A histidine on an exposed strand lay in the middle of the site used by this nanobody, with neighbouring loops extending the surface around it. The target was a ToxN/AbiQ family toxin from a type III toxin-antitoxin system of Bacillota. All structures were computed, so every effect on binding is a prediction rather than a measurement.

Target: MIYQEGYVYHIKDEYFEKVRDSNLMQNKEGGTYRPTFYCLRDNKTSLLWMVPLSSRVEKFKAIHDKQVTKYGKCLTIVLGEFDGKEAAFLLQNMFPIRDYYLDHIHTRNNNPVPVKHSIHKEVTTRMKKIRQLHSRGKKVVFPDIDRLEQIMLAEVKDNAAE

Starting nanobody: EVQLVESGGGLVQPGGSLTLSCAASGSISSIDTMAWYRQAPGKKRELVAGILGNGYADYMDSVKGRFTISRDNAKNSVYLQMNSLRAEDTAVYYCTAVRTVRPSFGYVRYWGQGTLVTVSS

This is the structural model for those sequences.
């Protein structure tokens, strides 16, 4: 059960050093490494689509509520909880990786902690909508996900040709 | 603060076996995943095997079937049984552990000082 959708992982620094995208959230903040939700695996590319978490819920609630007021909804921020604490799931900062870049799974009391099924489904639904909007040229997320995907796919081809 | 101390490295012939040990001490109540990394001269440090607190283990492809990682939670220790050793297994082996930091859900990683394994005729 190494890499399953619906769980939270930490990402190797090597990914960020490889892709060098200044619009990705930093992997390390305040002396600790960021937790990231493995939302879904793209069956066509085999890449994993990741959603960063933040415990700065008040900050992201303010952003979320402002978008709800202006647009009637907020597509890119899911406010919820993880491992018994409030958390923001930041679809606005989503990115694709190869499973190689997963460092380790988040555990509590010796066991992996799943994201609640309802939150996983909500984030998945929104991620699919965001990817559709992006394919139509809409700027919905901060990282250059086309470039990131291209880099990851190039690595897959290089490994397979060996 | 967590301290990791490796032992068990040494010189061994191809086809031989070694057991590496690593003991964790200090503020260990929130230690989750433990693992072994290795670094051969001129190469980047690479993950060899990892183990969760519940005993679930995973391995890099080249060591599957030859190496076994295990864990004794009562002793806060992790072990790497290395069998059928090859020259390519020559490296400094590092024990590592991660501790979850609440409430951010971040982690801190701790490293041992390493133990040298040399596989040579």
């Amino acid at each position: 059960m190494i890499y399953q959708e619906g769980y939270v992982y930490h990402i190797k620094d090597e990914y960020f050093e490889k892709v060098r995208d200044s619009n990705l959230m930093q992997n390390k903040e305040g002396g600790t490494y960021r937790p990231t939700f493995y939302c879904l695996r793209d069956n066509k590319t085999s890449l994993l689509w990741m959603v960063p978490l933040s415990s700065r819920v008040e900050k992201f609630k303010a952003i979320h509520d402002k978008q709800v007021t202006k647009y009637g909804k907020c597509l890119t921020i899911v406010l919820g909880e993880f491992d018994g604490k409030e958390a923001a799931f930041l679809l606005q900062n989503m990115f694709p990786i190869r499973d190689y870049y997963l460092d380790h799974i988040h555990t509590r009391n010796n066991n992996p902690v799943p994201v609640k099924h309802s939150i996983h489904k909500e984030v998945t639904t929104r991620m699919k909508k965001i990817r559709q909007l992006h394919s139509r040229g809409k700027k919905v997320v901060f990282p250059d996900i086309d470039r990131l995907e291209q880099i990851m796919l190039a690595e897959v081809k290089d490994n397979a040709a060996e | 603060e967590v301290q990791l101390v490796e032992s068990g490295g040494g010189l061994v012939q191809p086809g031989g076996s070694l057991t590496l040990s690593c003991a964790a001490s200090g503020s260990i109540s929130s230690i989750d995943t433990m693992a072994w990394y290795r670094q051969a001269p001129g190469k980047k440090r690479e993950l060899v095997a990892g183990i969760l607190g519940n005993g679930y283990a995973d391995y890099m492809d080249s060591v599957k079937g030859r190496f076994t990682i295990s864990r004794d939670n009562a002793k806060n220790s992790v072990y790497l049984q290395m069998n059928s050793l090859r020259a390519e297994d020559t490296a400094v082996y590092y024990c590592t552990a991660v501790r979850t930091v609440r409430p951010s859900f971040g982690y801190v990683r701790y490293w041992g000082q390493g133990t040298l394994v040399t596989v040579s005729s």

Numbering is sequential along each chain, with no antibody scheme. In the starting design, the first reference, binder Thr33 and Val98 rested on that histidine, target His104. Binder Tyr37 and Arg109 engaged target Asp103 beside it.

## Mutant 1

T33F/D58N/V98T/T100Y appeared to improve predicted binding and became the reference. Binder Phe33 and Tyr100 kept their predecessors' contacts with target His104 and His106, respectively, while Thr98 drew back from His104. Binder Asn58 met target Met1. Aromatic rings may have covered the histidines better than threonines had, but no substitution was tested alone.

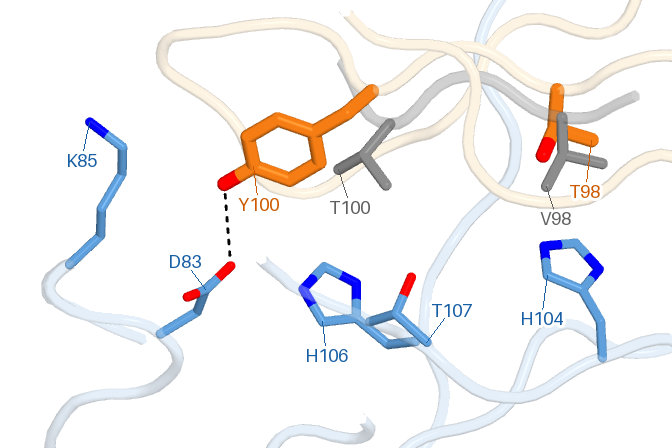
T100Y and V98T near target His104 and His106, with old side chains gray, new ones orange and target residues blue. Dashes in these pictures mark polar contacts in a single prediction; a bond that most other predictions lack is treated as absent in the text.

## Mutant 2

P103W/F105V seemed to diminish modelled affinity sharply, leaving no reliable placement. In the reference, binder Pro103 made a backbone hydrogen bond to target Lys85, and binder Phe105 filled a pocket including target Pro35, Leu53, Phe82 and Ala87. Valine was perhaps too short for it, or tryptophan too bulky nearby.

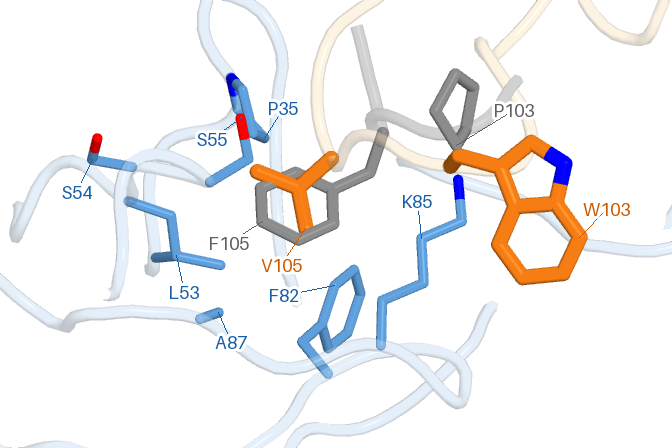
F105V and P103W beside target Pro35, Leu53, Phe82 and Lys85.

## Mutant 3

The Y100W/Y107E mutant's predicted grip was far looser than before, with no dependable binding mode. Binder Tyr100 had leaned on target His106, and binder Tyr107 had paired backbones with target Tyr33. Glutamate can make that same bond, so the lost ring, the added charge or tryptophan's bulk were likelier causes.

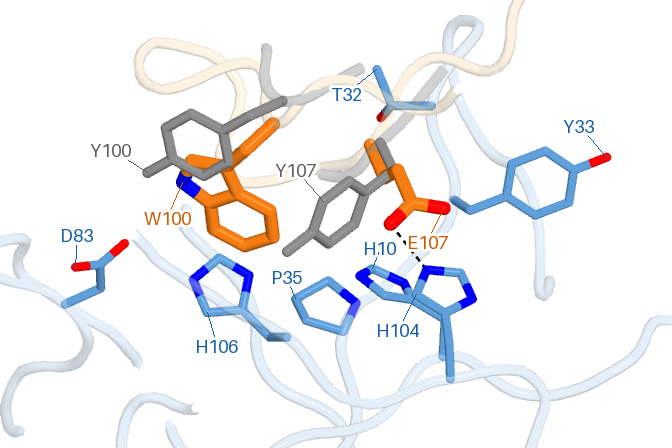
Y107E and Y100W near target Tyr33, His104 and His106.

## Mutant 4

P103A/S104D was expected to strengthen the complex and became the reference. The backbone hydrogen bond from binder position 103 moved from target Lys85 to Ser55. Binder Ser104 had only grazed target Ser55, whereas Asp104 lay against target Thr32 and hydrogen-bonded to it. Removing proline may have let CDR3 resettle, or aspartate's new bond may have helped.

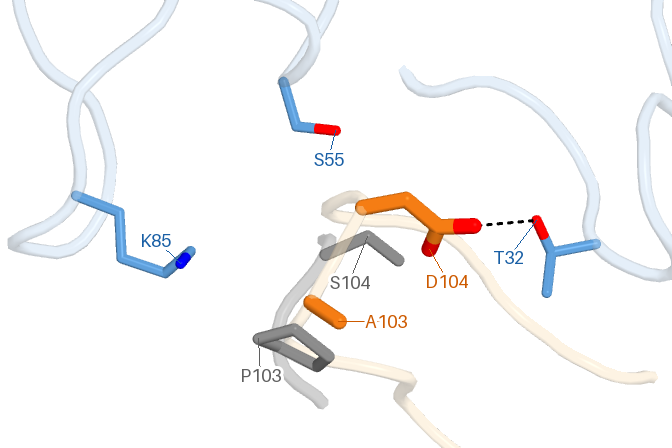
S104D and P103A with target Thr32, Ser55 and Lys85.

## Mutant 5

N58P/Y100F/R102N/Y107T appeared to impair predicted binding severely, and no credible complex emerged. Binder Asn58 had been peripheral, but Tyr100 and Arg102 had held target Asp83 by a hydrogen bond and a salt bridge. Binder Tyr107 had spanned target His104 and His106, a reach threonine probably lacked.

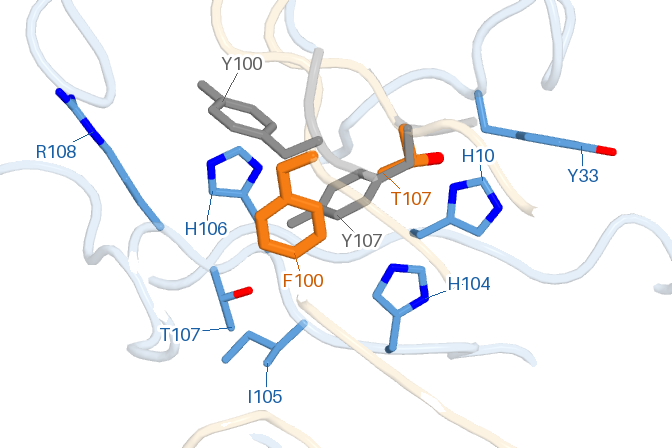
Y107T and Y100F laid onto the reference pose, near target Tyr33, His104 and His106.

## Mutant 6

F33H/T98S/V101K/D104N seemed to diminish computed affinity greatly, and the binder's position became uncertain. Binder Phe33 and Thr98 had covered target His104, while binder Val101 and Asp104 had met target Thr32. More polar replacements at 33, 98 and 101 may have eroded packing at both spots.

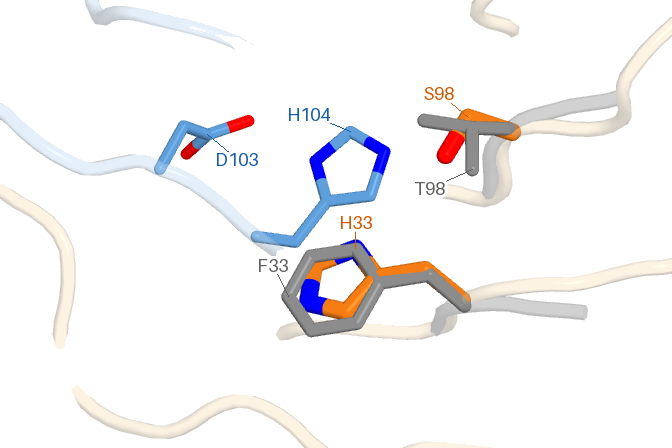
F33H and T98S overlaid on the reference pose, beside target Asp103 and His104.

## Mutant 7

The modelled grip of T98V/Y100I/D104S/F105P was much looser, with no trustworthy pose. Binder Val98 and Ser104 had been accommodated in the starting design, so suspicion fell on the other two. Isoleucine removed the ring against target His106, and proline probably distorted the loop while underfilling the pocket at target Pro35.

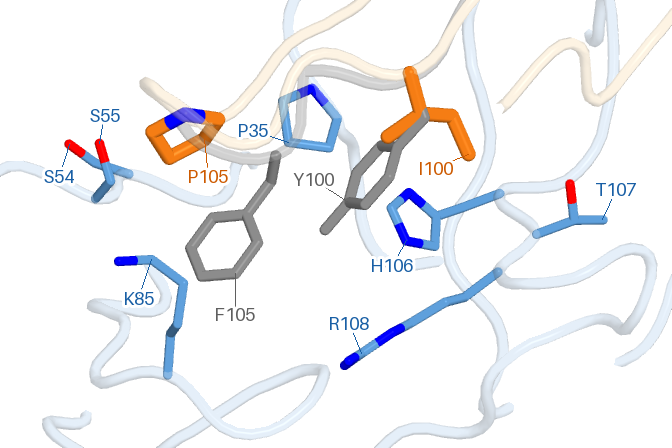
F105P and Y100I laid onto the reference pose, near target Pro35, Ser55 and His106.

## Mutant 8

L52G/A103Q was expected to weaken the complex greatly, and it could not be placed reliably. Binder Leu52 had nestled against target Met1, Ile105 and Thr107, packing that glycine cannot supply. Binder Ala103 had used its backbone to bond to target Ser55, so the leucine was plausibly the greater loss.

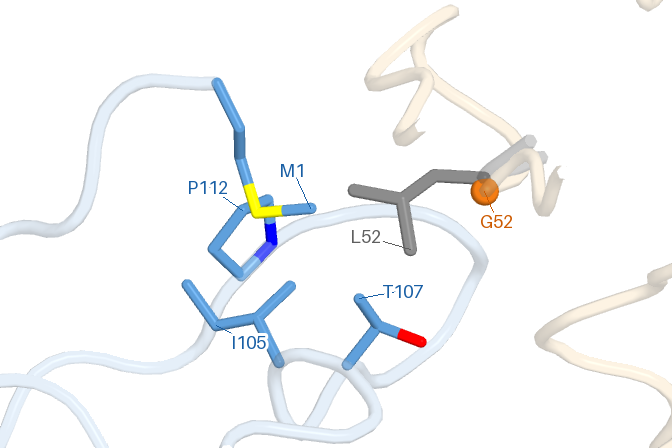
L52G among target Met1, Ile105, Thr107 and Pro112.

## Mutant 9

G53N/N54S/V101L/Y107I appeared to impair modelled binding heavily, giving no convincing arrangement. Binder Gly53 and Asn54 had bordered target Asn110, and binder Val101 had touched target Thr32. Isoleucine could not reproduce binder Tyr107's flat ring against the target histidines, one possible cause among four changes.

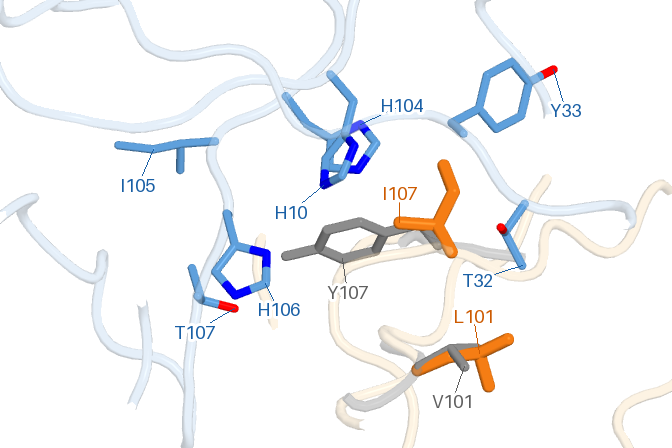
Y107I and V101L near target Thr32, Tyr33, His104 and His106.

## Mutant 10

Y56P/Y100N seemed to leave predicted affinity about intact, and the reference stayed. Binder position 56 lost only a glancing contact with target Met1. Binder Asn100 exchanged tyrosine's contacts with target Asp83 and His106 for hydrogen bonds to target Thr107, suggesting that polar bonds could stand in for a ring here.

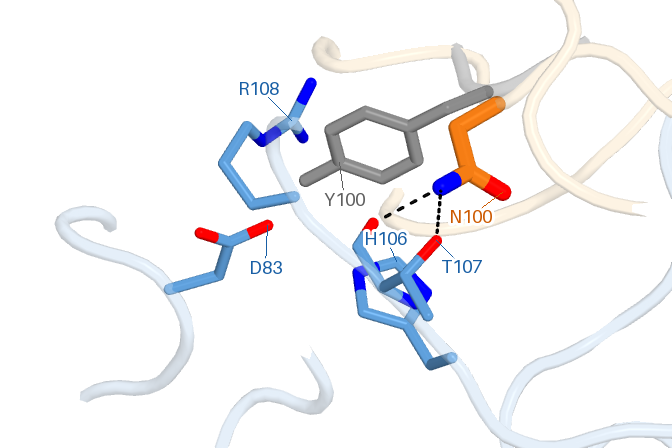
Y100N with target Asp83, His106 and Thr107.

## Mutant 11

The R102N/D104E mutant's computed grip was far looser, and its pose was unresolved. Binder Arg102 had reached both the side chain and backbone of target Asp83, and asparagine may have been too short for either. Glutamate's extra carbon could also have spoiled binder Asp104's fit against target Thr32.

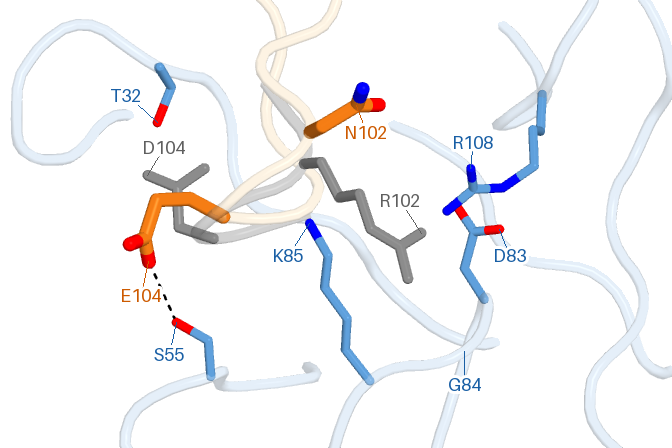
R102N and D104E near target Thr32, Asp83 and Lys85.

## Mutant 12

Y100I/F105S was expected to weaken the complex severely, with no dependable placement. Isoleucine lacked the hydroxyl that binder Tyr100 could offer target Asp83. Small, polar serine probably left the pocket around target Pro35 and Ala87 largely empty.

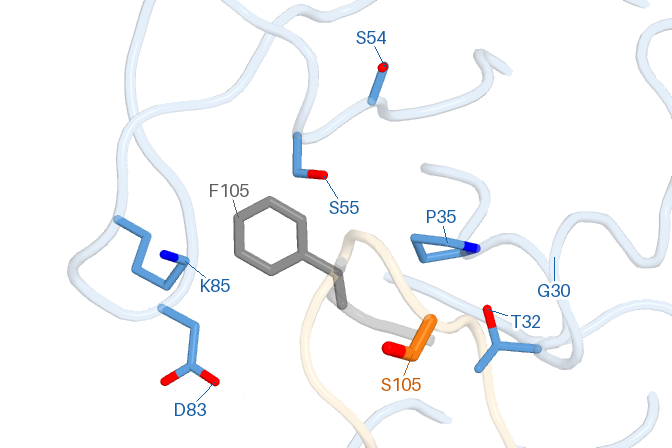
F105S overlaid on the reference pose, near target Pro35, Ser55 and Lys85.

## Mutant 13

D32S/L52R/N54S/R109L appeared to impair predicted binding drastically, and no reliable complex was obtained. Binder Asp32 had bonded to target Thr107, and binder Asn54 had touched target Asn110. Losing binder Arg109's salt bridge to target Asp103 was a plausible cost, as was putting a charge where binder Leu52 had met nonpolar target Ile105.

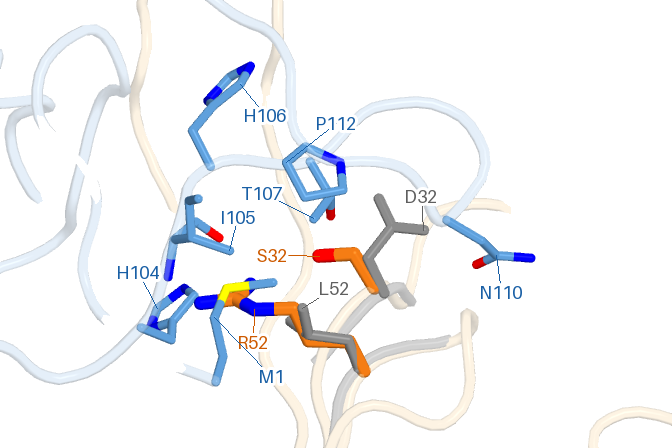
L52R and D32S laid onto the reference pose, near target Met1, Ile105 and Thr107.

## Mutant 14

R102Q/F105L seemed to enhance modelled affinity greatly and became the reference. Binder Gln102 gave up the salt bridge but kept the hydrogen bond to target Asp83's backbone, and it no longer held a positive charge near target Arg108. Binder Leu105 stayed in the pocket, trading target Phe82 for Leu53 and Ser54.

The backbones of binder Ala103 and Asp104 gained bonds to target Lys85 and Ser55, while binder Asp32 and Tyr100 lost their bonds to target Thr107 and Asp83. Less repulsion, a snugger pocket fit or both may have outweighed those losses.

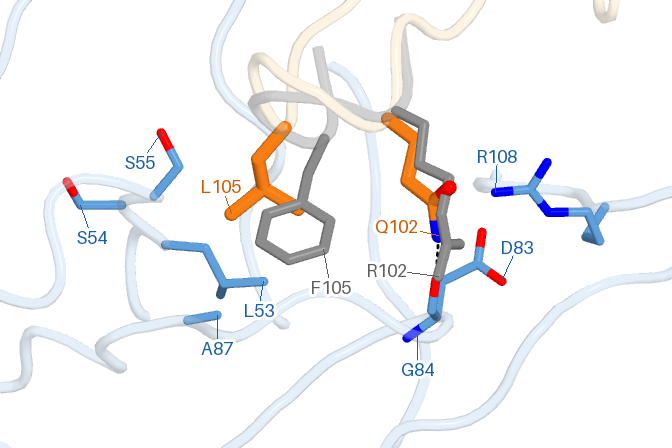
F105L and R102Q among target Leu53, Ser54, Asp83 and Arg108.

## Mutant 15

The predicted grip of D32G/G53P was far looser, and it was not kept. Binder position 32 lost a faint contact with target Thr107, while binder Pro53 pressed on target Asn110 and binder Asn54 paired with that residue's backbone. Despite gaining other contacts, CDR3 lost its two new backbone bonds and its packing on target Leu53. This may explain the decline, which the local contacts did not.

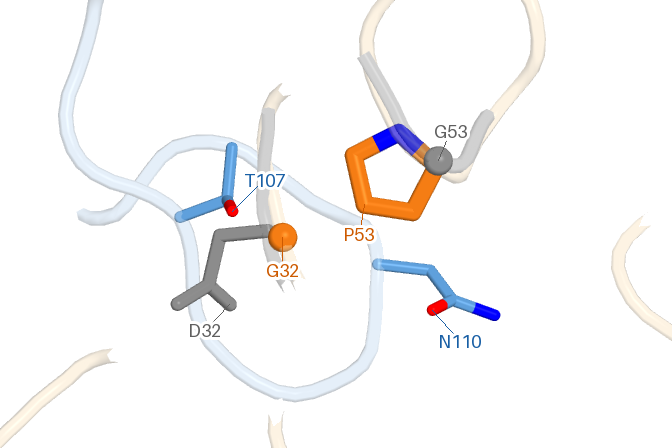
G53P and D32G beside target Thr107 and Asn110.

## Final design

Mutant 14 was the best overall, with predicted binding far better than the start. It carried T33F/D58N/V98T/T100Y/R102Q/P103A/S104D/F105L.

Final nanobody: EVQLVESGGGLVQPGGSLTLSCAASGSISSIDFMAWYRQAPGKKRELVAGILGNGYANYMDSVKGRFTISRDNAKNSVYLQMNSLRAEDTAVYYCTATRYVQADLGYVRYWGQGTLVTVSS

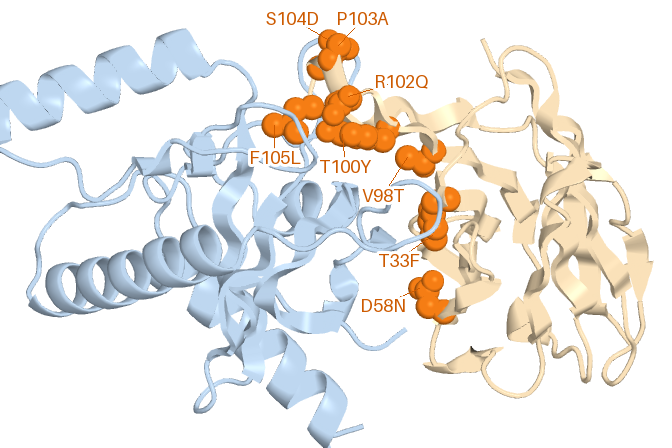
The final complex, with the target pale blue, the binder pale orange and side chains that differ from the start as orange spheres.

## What the predictions favored

Substitutions always came in groups, so preferences at single positions are inferences. The predictions favored a sizeable hydrophobic side chain at binder 105, leucine in the best design, for the pocket of target Pro35, Leu53 and Ala87. They also favored neutral glutamine at binder 102, reaching target Asp83 without repelling target Arg108, and binder Ala103 and Asp104 bonding through their backbones.

Target His104 and His106 were best covered by binder Phe33, Thr98 and Tyr107, with tyrosine or asparagine acceptable at binder 100. Hydrophobic binder Leu52 suited target Ile105, while binder Tyr37 and Arg109 gave target Asp103 a hydrogen bond and a countercharge.

The predictions argued against binder changes that put small residues or proline at 105, removed the ring at 107, shortened 102 to asparagine, placed glycine or arginine at 52, or replaced Gly53.